User: The target is an HTH hxlR-type domain-containing protein from Candidatus Marsarchaeota group 2.

Target sequence: MQSTSKVCPIVATIHRIGSEWKLIIIRYLMDRPLRFNQLLRLSGADSKTLSRVLRQLEDEGLVRREVISTRPFAVEYSLTEQAQELRPVIEEMRRWGEKWIDLEAEARELAGVIDDA

Starting nanobody, numbered sequentially along the chain: QVQLQESGGGLVQAGGSLRLSCAASGSVDLIDSAGWYRQAPGKQRELVAHSKPLRLPYYADSVKGRFTISRDNAKNTVYLQMNSLKPEDTAVYYCNAQIDRLSGSVGNYWGQGTQVTVSS

Predicted structure:
């Protein structure tokens, strides 16, 4: 069994950010800070899922939640400095995916709505 | 308070190219879904291409491989690059977008259309 001092950094990174929803939210927030309802509409997540994922990302120090107004109440989410360092990683994942993965099949699966079986 | 304006239409010979632009103006915070529709005389309006940020675009089969939808978020503009144009692409092209306004409310907007005419 591997010792505790020999964890693969790539595997550790996957364990931290390697969920579909985490990566989707991080990717949207790389472009600009966004509000909860904007993230809901962009991502297609339901409210409960998005809340849980944002909480996880906040707890891991990857997302910052900031109250930007109290009248009316408004909250904005942004990437932390640590999370911004993931940009080249995410961009390379996108480039590799565009080159090697059948993205049409993946988009049909993600869209789901039109594919009525 | 938000308006969409198409441009870039015109007359072009078969095999040629055009690039349509759809600029959103007014109190725009974020363009969510956006698409291009077209309507030829005597026909129903049909979806040509549809885009959502960071998602793979949709294309109608009749234009797949020839048309490309893209965006420039800094300019609040959506584009349709049309290559290898055919006479059957002749139509009025309309931009449609779902837009978050700075107020936080969301609206669905249409442009006035731009004519594309492809001569044989």
């Amino acid at each position: 069994m591997q010792s505790t001092s020999k964890v693969c950094p790539i595997v550790a990174t996957i364990h931290r950010i390697g969920s579909e929803w985490k990566l989707i939210i991080i990717r949207y927030l790389m472009d600009r800070p966004l509000r909860f309802n904007q993230l809901l509409r962009l991502s297609g997540a339901d409210s409960k899922t998005l809340s849980r994922v944002l909480r996880q990302l906040e707890d891991e120090g990857l997302v910052r939640r900031e109250v930007i107004s109290t009248r009316p109440f408004a909250v904005e989410y942004s990437l932390t400095e640590q999370a911004q360092e993931l940009r080249p990683v995410i961009e390379e994942m996108r480039r590799w995916g565009e080159k090697w993965i059948d993205l049409e099949a993946e988009a049909r699966e993600l869209a789901g709505v039109i594919d009525d079986a | 308070q938000v308006q969409l304006q198409e441009s870039g239409g015109g007359l072009v010979q078969a095999g040629g190219s055009l690039r349509l632009s759809c600029a959103a103006s007014g109190s725009v915070d974020l363009i969510d879904s956006a698409g291009w529709y077209r309507q030829a005389p005597g026909k129903q309006r049909e979806l040509v291409a549809h885009s959502k940020p960071l998602r793979l675009p949709y294309y109608a089969d009749s234009v797949k491989g020839r048309f490309t939808i893209s965006r420039d978020n800094a300019k609040n503009t959506v584009y349709l690059q049309m290559n290898s144009l055919k006479p059957e692409d002749t139509a009025v092209y309309y931009c449609n977008a779902q837009i978050d306004r700075l107020s936080g409310s969301v609206g669905n907007y249409w442009g006035q259309g731009t004519q594309v005419t492809v001569s044989s």

All structures and binding effects discussed here are computed, not measured.

The first design changes the binder's aspartate 32 to arginine in CDR1 and valine 106 to tryptophan in CDR3. Both original residues graze target Arg41, and the aspartate also grazes target Leu42. Does this compromise recognition?

Expert: Yes, predicted recognition is severely compromised. No reliable pose emerges, possibly because of the added bulk or a positive charge beside target Arg41. The starting nanobody remains the reference, the best design so far.

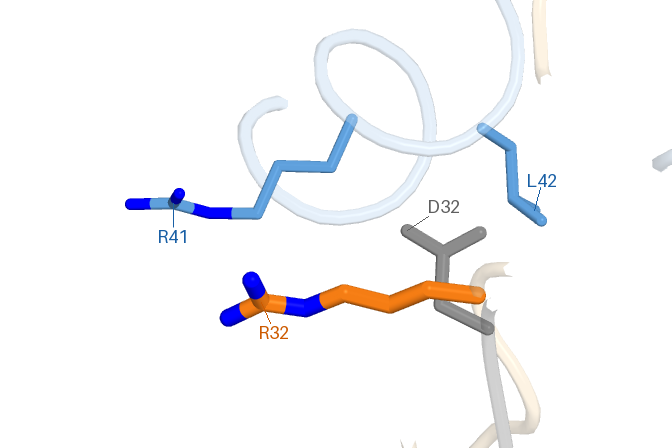
Aspartate 32 to arginine near target Arg41 and Leu42, with the old side chain gray, the new one orange and target residues blue. The close-ups each come from a single predicted structure, whose polar contacts are dashed; the text goes by what most predictions agree on, which may be fewer bonds.

User: Say whether leucine 54 to isoleucine in CDR2, with glycine 104 to aspartate in CDR3, hurts or helps binding. The leucine rests against target Arg27 and Tyr28; the glycine brushes target Arg35.

Expert: Neither, by prediction, so the reference stays. The isoleucine keeps both contacts and the aspartate only skims the target, which may explain the similar result, although binder Leu30 loses contact with target Leu42.

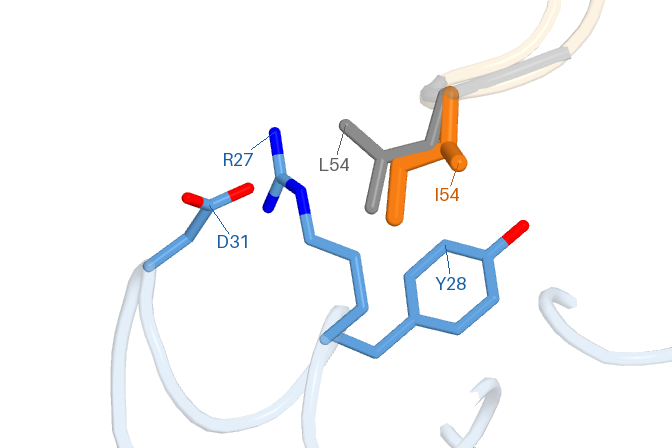
Leucine 54 to isoleucine near target Arg27 and Tyr28.

User: Binder Pro53 meets target Leu42 and hydrogen-bonds through its backbone to target Tyr28. Binder Asp100 hydrogen-bonds to target Gln38 and salt-bridges target Arg41. Is proline 53 to isoleucine with aspartate 100 to serine an improvement or a regression?

Expert: A large predicted regression, with no dependable pose. Losing the proline's rigidity or the salt bridge could be responsible.

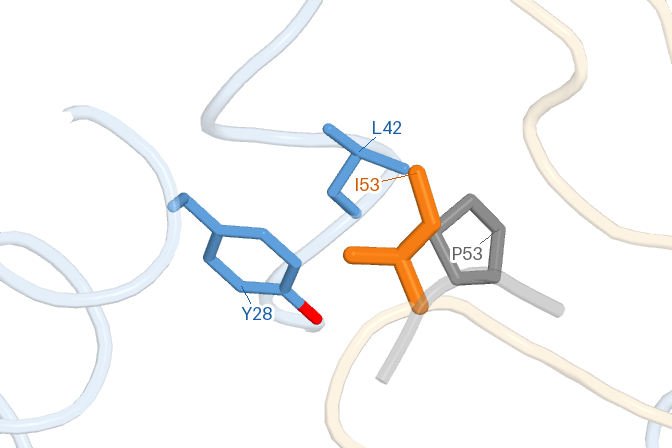
Proline 53 to isoleucine near target Tyr28 and Leu42.

User: Do leucine 54 to phenylalanine and leucine 102 to glutamate make the binder stickier? The first leucine contacts target Arg27 and Tyr28; the second, in CDR3, has no lasting partner.

Expert: No, it is predicted to be less sticky. The phenylalanine keeps the same partners and the glutamate finds none, so contacts do not explain the decline.

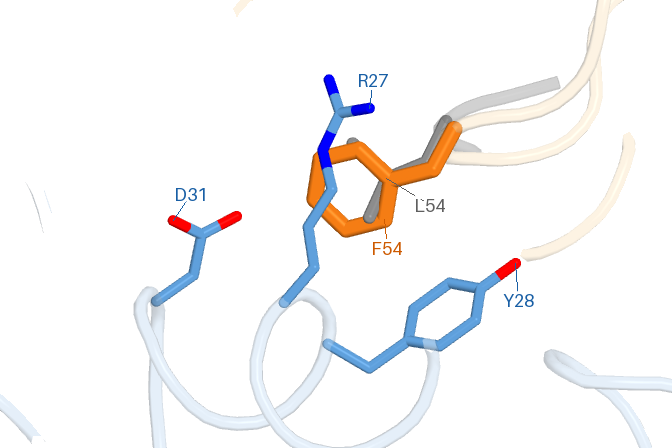
Leucine 54 to phenylalanine near target Arg27 and Tyr28.

User: In CDR1, binder Asp29 bonds with target Arg32 and Gln38, and binder Leu30 lies against target Gln38 and Leu42. Binder Gly104 grazes target Arg35. Do aspartate 29 to glutamate, leucine 30 to isoleucine and glycine 104 to threonine compromise recognition?

Expert: Yes, modelled recognition falls sharply, and the binder's placement is uncertain. The CDR1 substitutions preserve charge and hydrophobicity, so side-chain shape or the glycine's flexibility may matter.

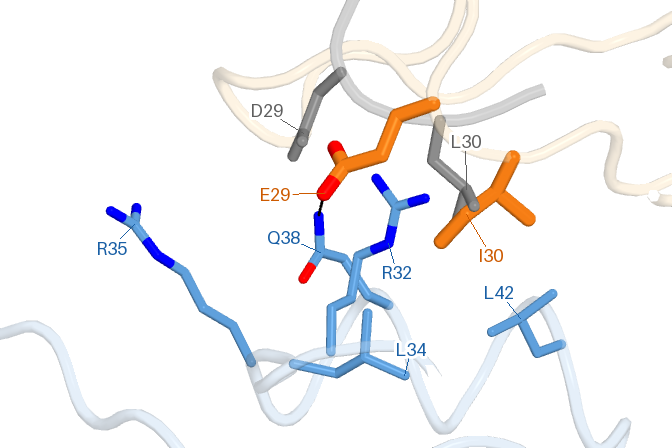
Aspartate 29 to glutamate and leucine 30 to isoleucine near target Arg32, Gln38 and Leu42.

User: Say whether leucine 30 to glutamine, leucine 54 to isoleucine and leucine 56 to arginine hurt or help. These leucines respectively touch target Gln38 and Leu42, Arg27 and Tyr28, and Leu103.

Expert: They hurt predicted binding greatly, leaving no trustworthy pose. Since the isoleucine is tolerated in an earlier design, polar groups facing the target's leucines are likelier causes.

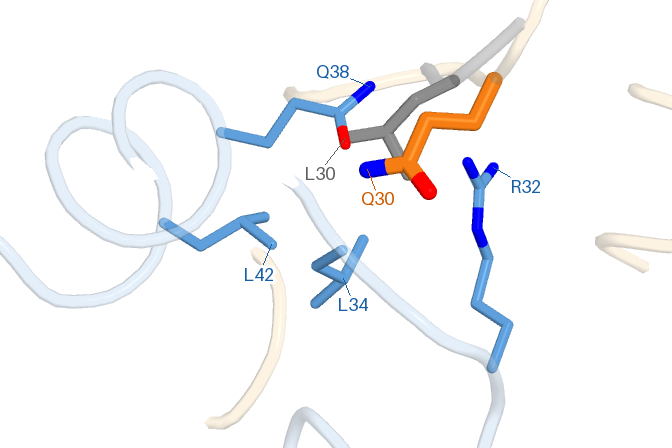
Leucine 30 to glutamine, overlaid on the earlier pose, near target Gln38 and Leu42.

User: Is combining aspartate 32 to leucine, leucine 54 to isoleucine and valine 106 to alanine an improvement or a regression? The aspartate skims target Arg41 and Leu42, the leucine contacts target Arg27 and Tyr28, and the valine grazes target Arg41.

Expert: A predicted improvement, and all three enter the reference. Binder Leu32 settles against target Arg41 and Leu42, binder Ala106 against target Arg41, and binder Ile54 keeps target Tyr28. Closer nonpolar packing may outweigh the contacts lost by binder Lys52 and Arg55.

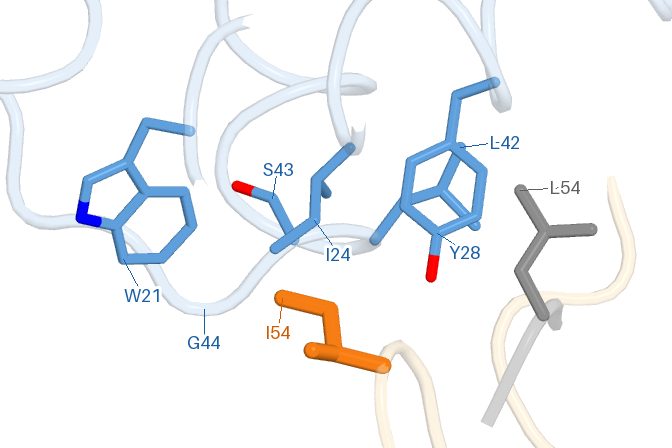
Leucine 54 to isoleucine near target Ile24 and Tyr28, with the old binder overlaid on the new pose.

User: Do leucine 30 to phenylalanine, isoleucine 54 to proline and glycine 104 to serine make it stickier? The leucine meets target Gln38 and Leu42, the isoleucine meets target Tyr28, and the glycine brushes target Arg35 and Arg41.

Expert: No, it is expected to be far less sticky, and no pose is convincing. The aromatic ring may fit poorly, or the proline may distort CDR2.

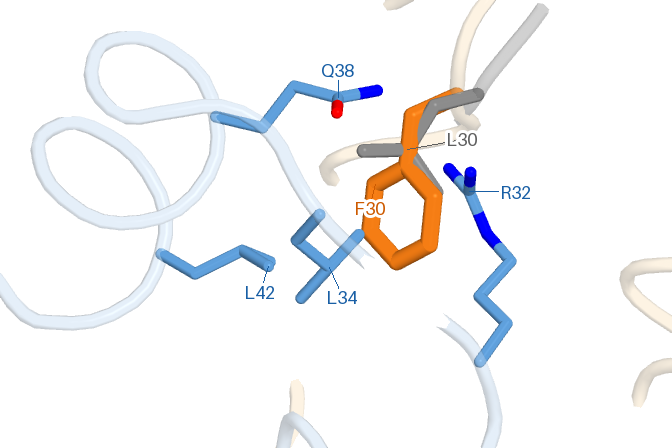
Leucine 30 to phenylalanine near target Gln38 and Leu42.

User: Do leucine 30 to tryptophan, arginine 55 to tyrosine and alanine 106 to tyrosine compromise recognition? The leucine contacts target Gln38 and Leu42, the arginine now lacks a steady partner, and the alanine contacts target Arg41.

Expert: Yes, predicted recognition suffers. Binder Tyr55 only grazes the target and binder Tyr106 retains target Arg41. The tryptophan trades both of the leucine's partners for target Arg32, suggesting it is too large for the original spot.

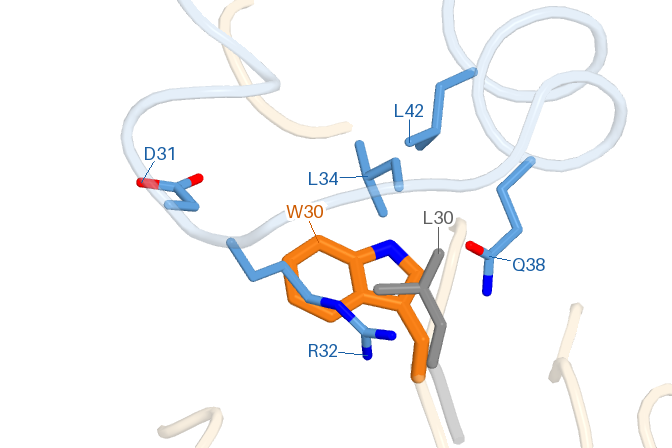
Leucine 30 to tryptophan near target Arg32, Gln38 and Leu42.

User: Say whether aspartate 29 to alanine with leucine 32 to alanine hurts or helps. The aspartate bonds with target Arg32, Arg35 and Gln38; the leucine covers target Arg41 and Leu42.

Expert: It badly hurts computed binding, with no credible pose. Alanine probably cannot replace either the salt bridges or the packing.

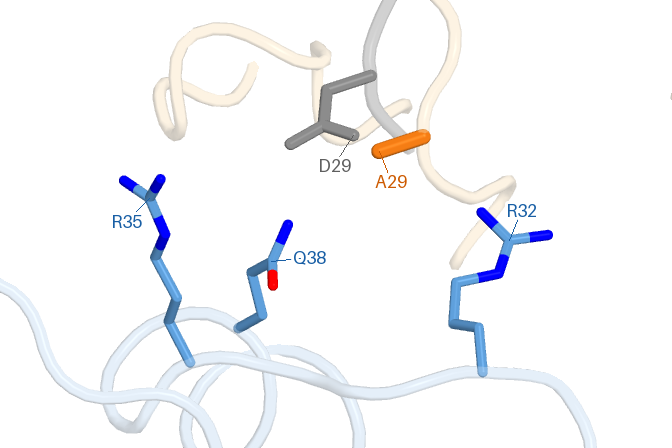
Aspartate 29 to alanine near target Arg32, Arg35 and Gln38.

User: Is leucine 30 to threonine with leucine 56 to methionine an improvement or a regression? The first leucine touches target Gln38 and Leu42, the second target Leu103.

Expert: A steep regression in predicted binding, with the pose unresolved. Threonine may offer too little nonpolar surface, though the flexible methionine could contribute.

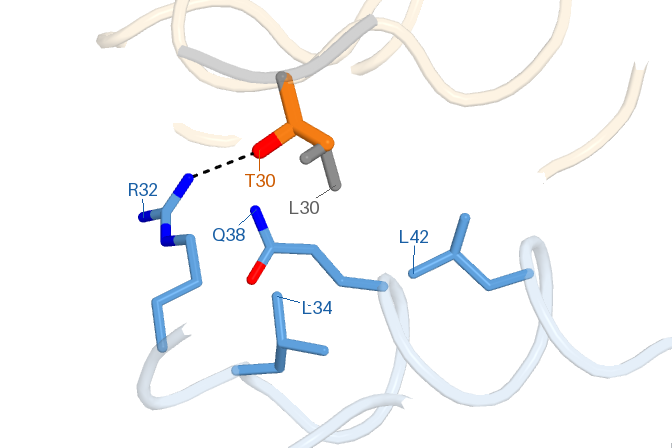
Leucine 30 to threonine near target Gln38 and Leu42.

User: Do aspartate 29 to lysine, isoleucine 54 to tyrosine and leucine 56 to glutamine make it stickier? The aspartate engages target Arg32, Arg35 and Gln38; the others meet target Tyr28 and Leu103, respectively.

Expert: No, it is modelled as much less sticky and cannot be placed reliably. Repulsion between the lysine and the target's arginines is one plausible cause.

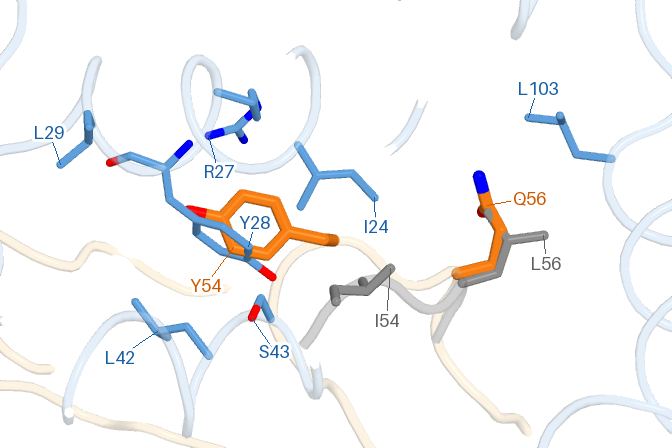
Isoleucine 54 to tyrosine and leucine 56 to glutamine, overlaid on the earlier pose, near target Tyr28 and Leu103.

User: Do leucine 56 to isoleucine and glycine 104 to aspartate compromise recognition? The leucine rests on target Leu103, while the glycine skims target Arg35 and Arg41.

Expert: No, predicted recognition improves, and both join the reference. The isoleucine keeps target Leu103, and binder Lys52 regains target Leu42. The aspartate salt-bridges target Arg35 and Arg41 and hydrogen-bonds to target Asn37. This charge pairing probably helps, but the same aspartate hardly engages in the second design, so its value seems to depend on surrounding residues.

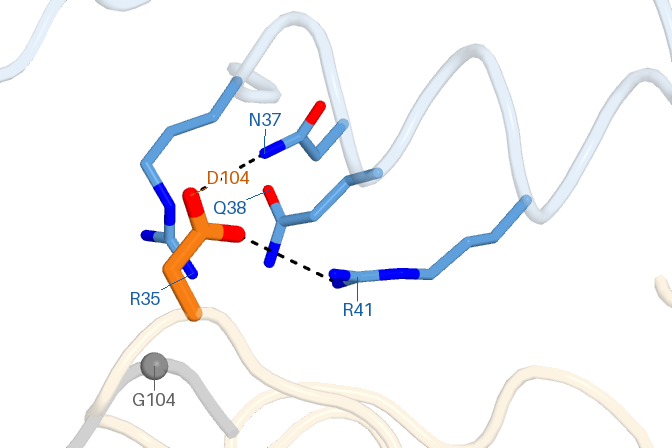
Glycine 104 to aspartate near target Arg35, Asn37 and Arg41.

User: Say whether arginine 55 to phenylalanine with serine 103 to aspartate hurts or helps. The arginine brushes target Tyr28, Leu42 and Ser43; the CDR3 serine has no stable contact.

Expert: It helps predicted binding, and this becomes the reference. The phenylalanine only grazes target Tyr28 and the aspartate has no partner, so their own contacts do not explain the gain. Binder Ile54 now reaches target Ile24, and a more negative binder may suit this arginine-rich surface.

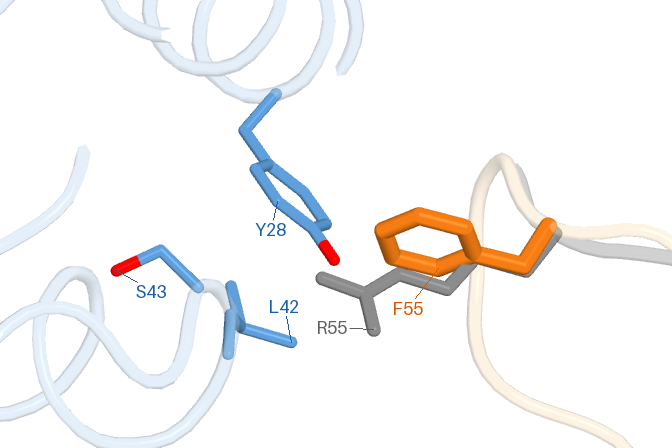
Arginine 55 to phenylalanine near target Tyr28, Leu42 and Ser43.

User: Is aspartate 100 to tyrosine with alanine 106 to proline an improvement or a regression? The aspartate bonds with target Gln38 and Arg41, and the alanine leans on that arginine.

Expert: A major predicted regression. The pose shifts, the tyrosine merely rests on target Arg41, the proline loses steady contact, and binder Asp29 loses its salt bridge to target Arg32. Removing a charged anchor may unsettle the wider interface, as may the proline.

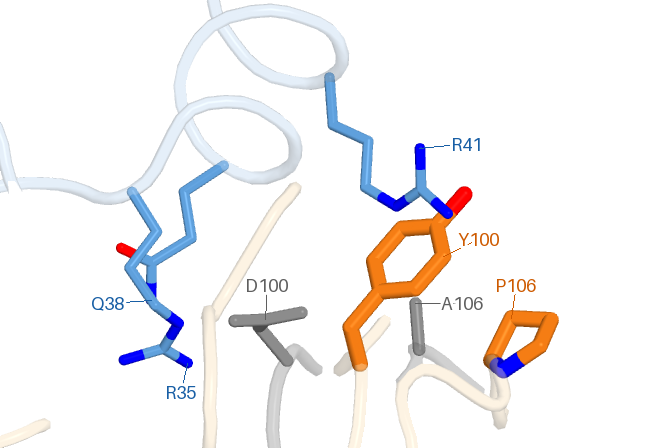
Aspartate 100 to tyrosine and alanine 106 to proline near target Gln38 and Arg41.

User: Do leucine 32 to glutamine and isoleucine 54 to phenylalanine make it stickier? The leucine contacts target Arg41 and Leu42, the isoleucine target Ile24, Arg27 and Tyr28.

Expert: No, less sticky by prediction. Both keep their partners, and the glutamine adds hydrogen bonds to the target backbone. However, binder Asp29 loses its salt bridge to target Arg35 and binder Asp104 its backbone hydrogen bond to target Arg41, which may cost more.

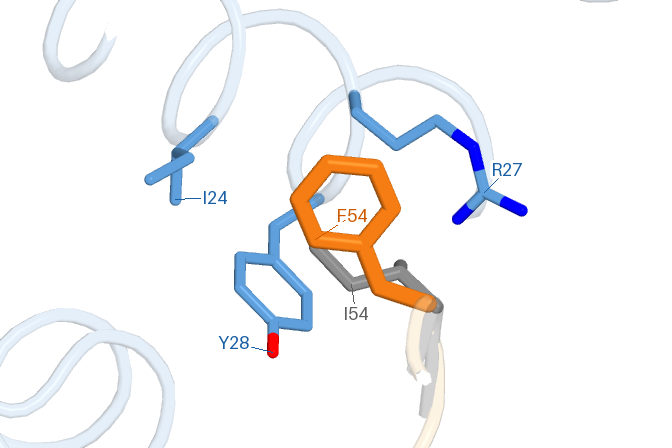
Isoleucine 54 to phenylalanine near target Ile24, Arg27 and Tyr28.

User: Do leucine 30 to phenylalanine and isoleucine 56 to leucine compromise recognition? Currently the leucine meets target Gln38 and Leu42, and the isoleucine target Leu103.

Expert: Yes, computed recognition weakens. The phenylalanine exchanges target Gln38 for Arg32, the restored leucine keeps target Leu103, and binder Ile54 loses target Ile24. Either substitution could be disturbing the fit.

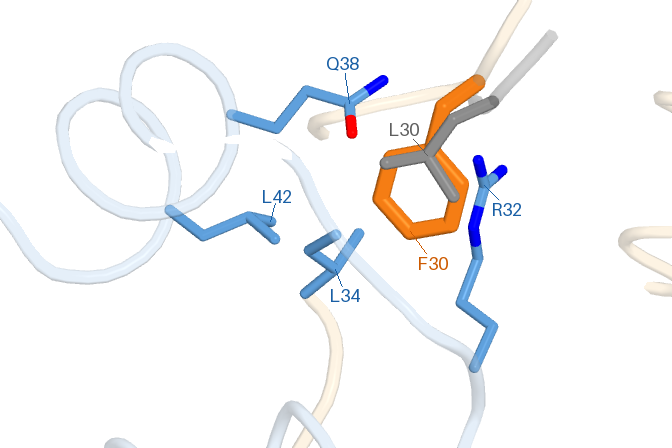
Leucine 30 to phenylalanine near target Arg32, Gln38 and Leu42.

User: Say whether leucine 30 to arginine, isoleucine 56 to threonine and aspartate 104 to glutamine hurt or help. The leucine touches target Gln38 and Leu42, the isoleucine target Leu103, and the aspartate target Arg35, Asn37 and Arg41.

Expert: They hurt predicted binding severely, and no clear pose remains. The design probably sacrifices both nonpolar packing and attraction to the target's arginines.

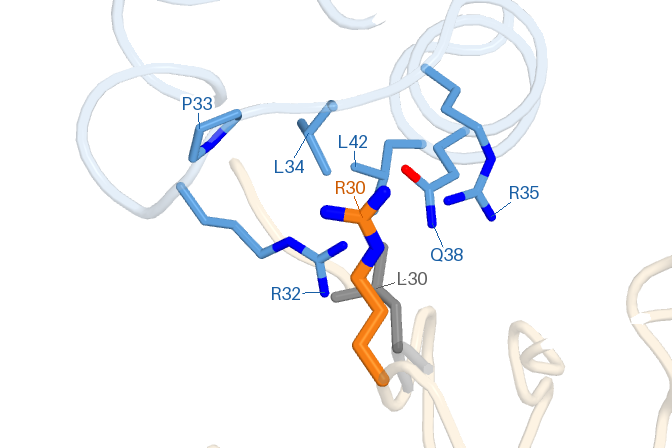
Leucine 30 to arginine, overlaid on the earlier pose, near target Arg32, Gln38 and Leu42.

User: Is aspartate 29 to glutamate with lysine 52 to threonine an improvement or a regression? The aspartate bonds with target Arg32, Arg35 and Gln38; the CDR2 lysine lies on target Leu42 and hydrogen-bonds to its backbone.

Expert: A predicted regression. The glutamate preserves the aspartate's bonds, but the threonine has no steady partner. Binder Leu30 loses target Gln38, and binder Pro53 trades its hydrogen bond to target Tyr28 for packing. These losses may explain the decline.

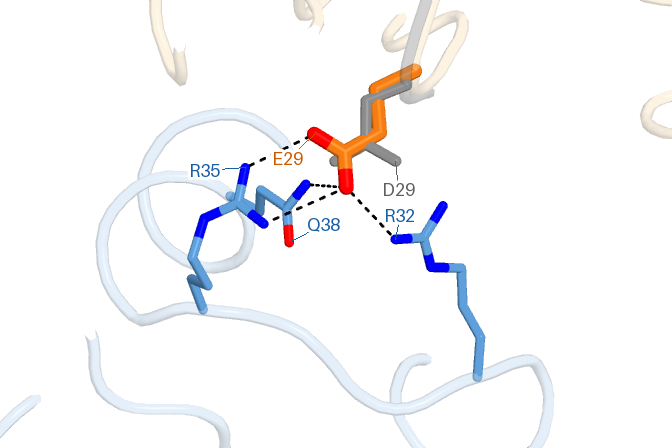
Aspartate 29 to glutamate near target Arg32, Arg35 and Gln38.

User: Which design is best overall?

Expert: The current reference, which has a confidently modelled interface and is predicted to bind far better than the start. It carries aspartate 32 to leucine, leucine 54 to isoleucine, arginine 55 to phenylalanine, leucine 56 to isoleucine, serine 103 to aspartate, glycine 104 to aspartate and valine 106 to alanine.

Final sequence: QVQLQESGGGLVQAGGSLRLSCAASGSVDLILSAGWYRQAPGKQRELVAHSKPIFIPYYADSVKGRFTISRDNAKNTVYLQMNSLKPEDTAVYYCNAQIDRLDDSAGNYWGQGTQVTVSS

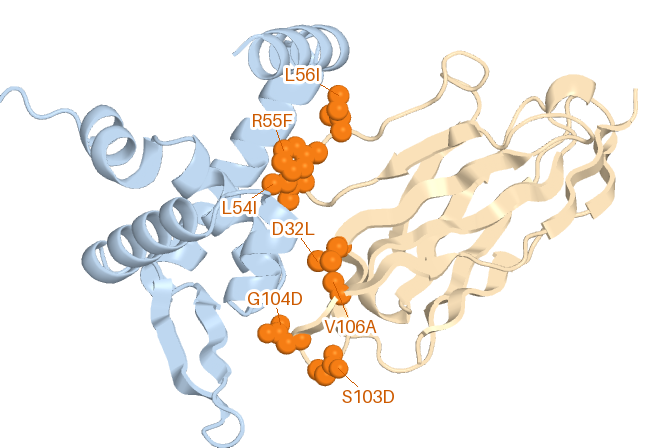
The final complex, with the target pale blue, the binder pale orange and side chains differing from the start as orange spheres.

User: What does this target want from a binder?

Expert: The predictions favor aspartates at binder positions 29, 100 and 104, pairing with the target's cluster of Arg32, Arg35 and Arg41. They also favor aliphatic packing: binder Leu30 and Leu32 around target Leu42, binder Ile54 against target Ile24, Arg27 and Tyr28, binder Ile56 on target Leu103, and the small binder Ala106 on target Arg41. Binder Lys52 and Pro53 add packing and hydrogen bonds, while framework Lys64 salt-bridges target Glu104.

They disfavor positive charges in CDR1, aromatics at binder positions 30 and 54, polar residues at 30, 32 and 56, and loss of the anchoring aspartates. Every design replacing binder Leu30 fares worse. Because substitutions always come in groups, each single-position preference remains an inference.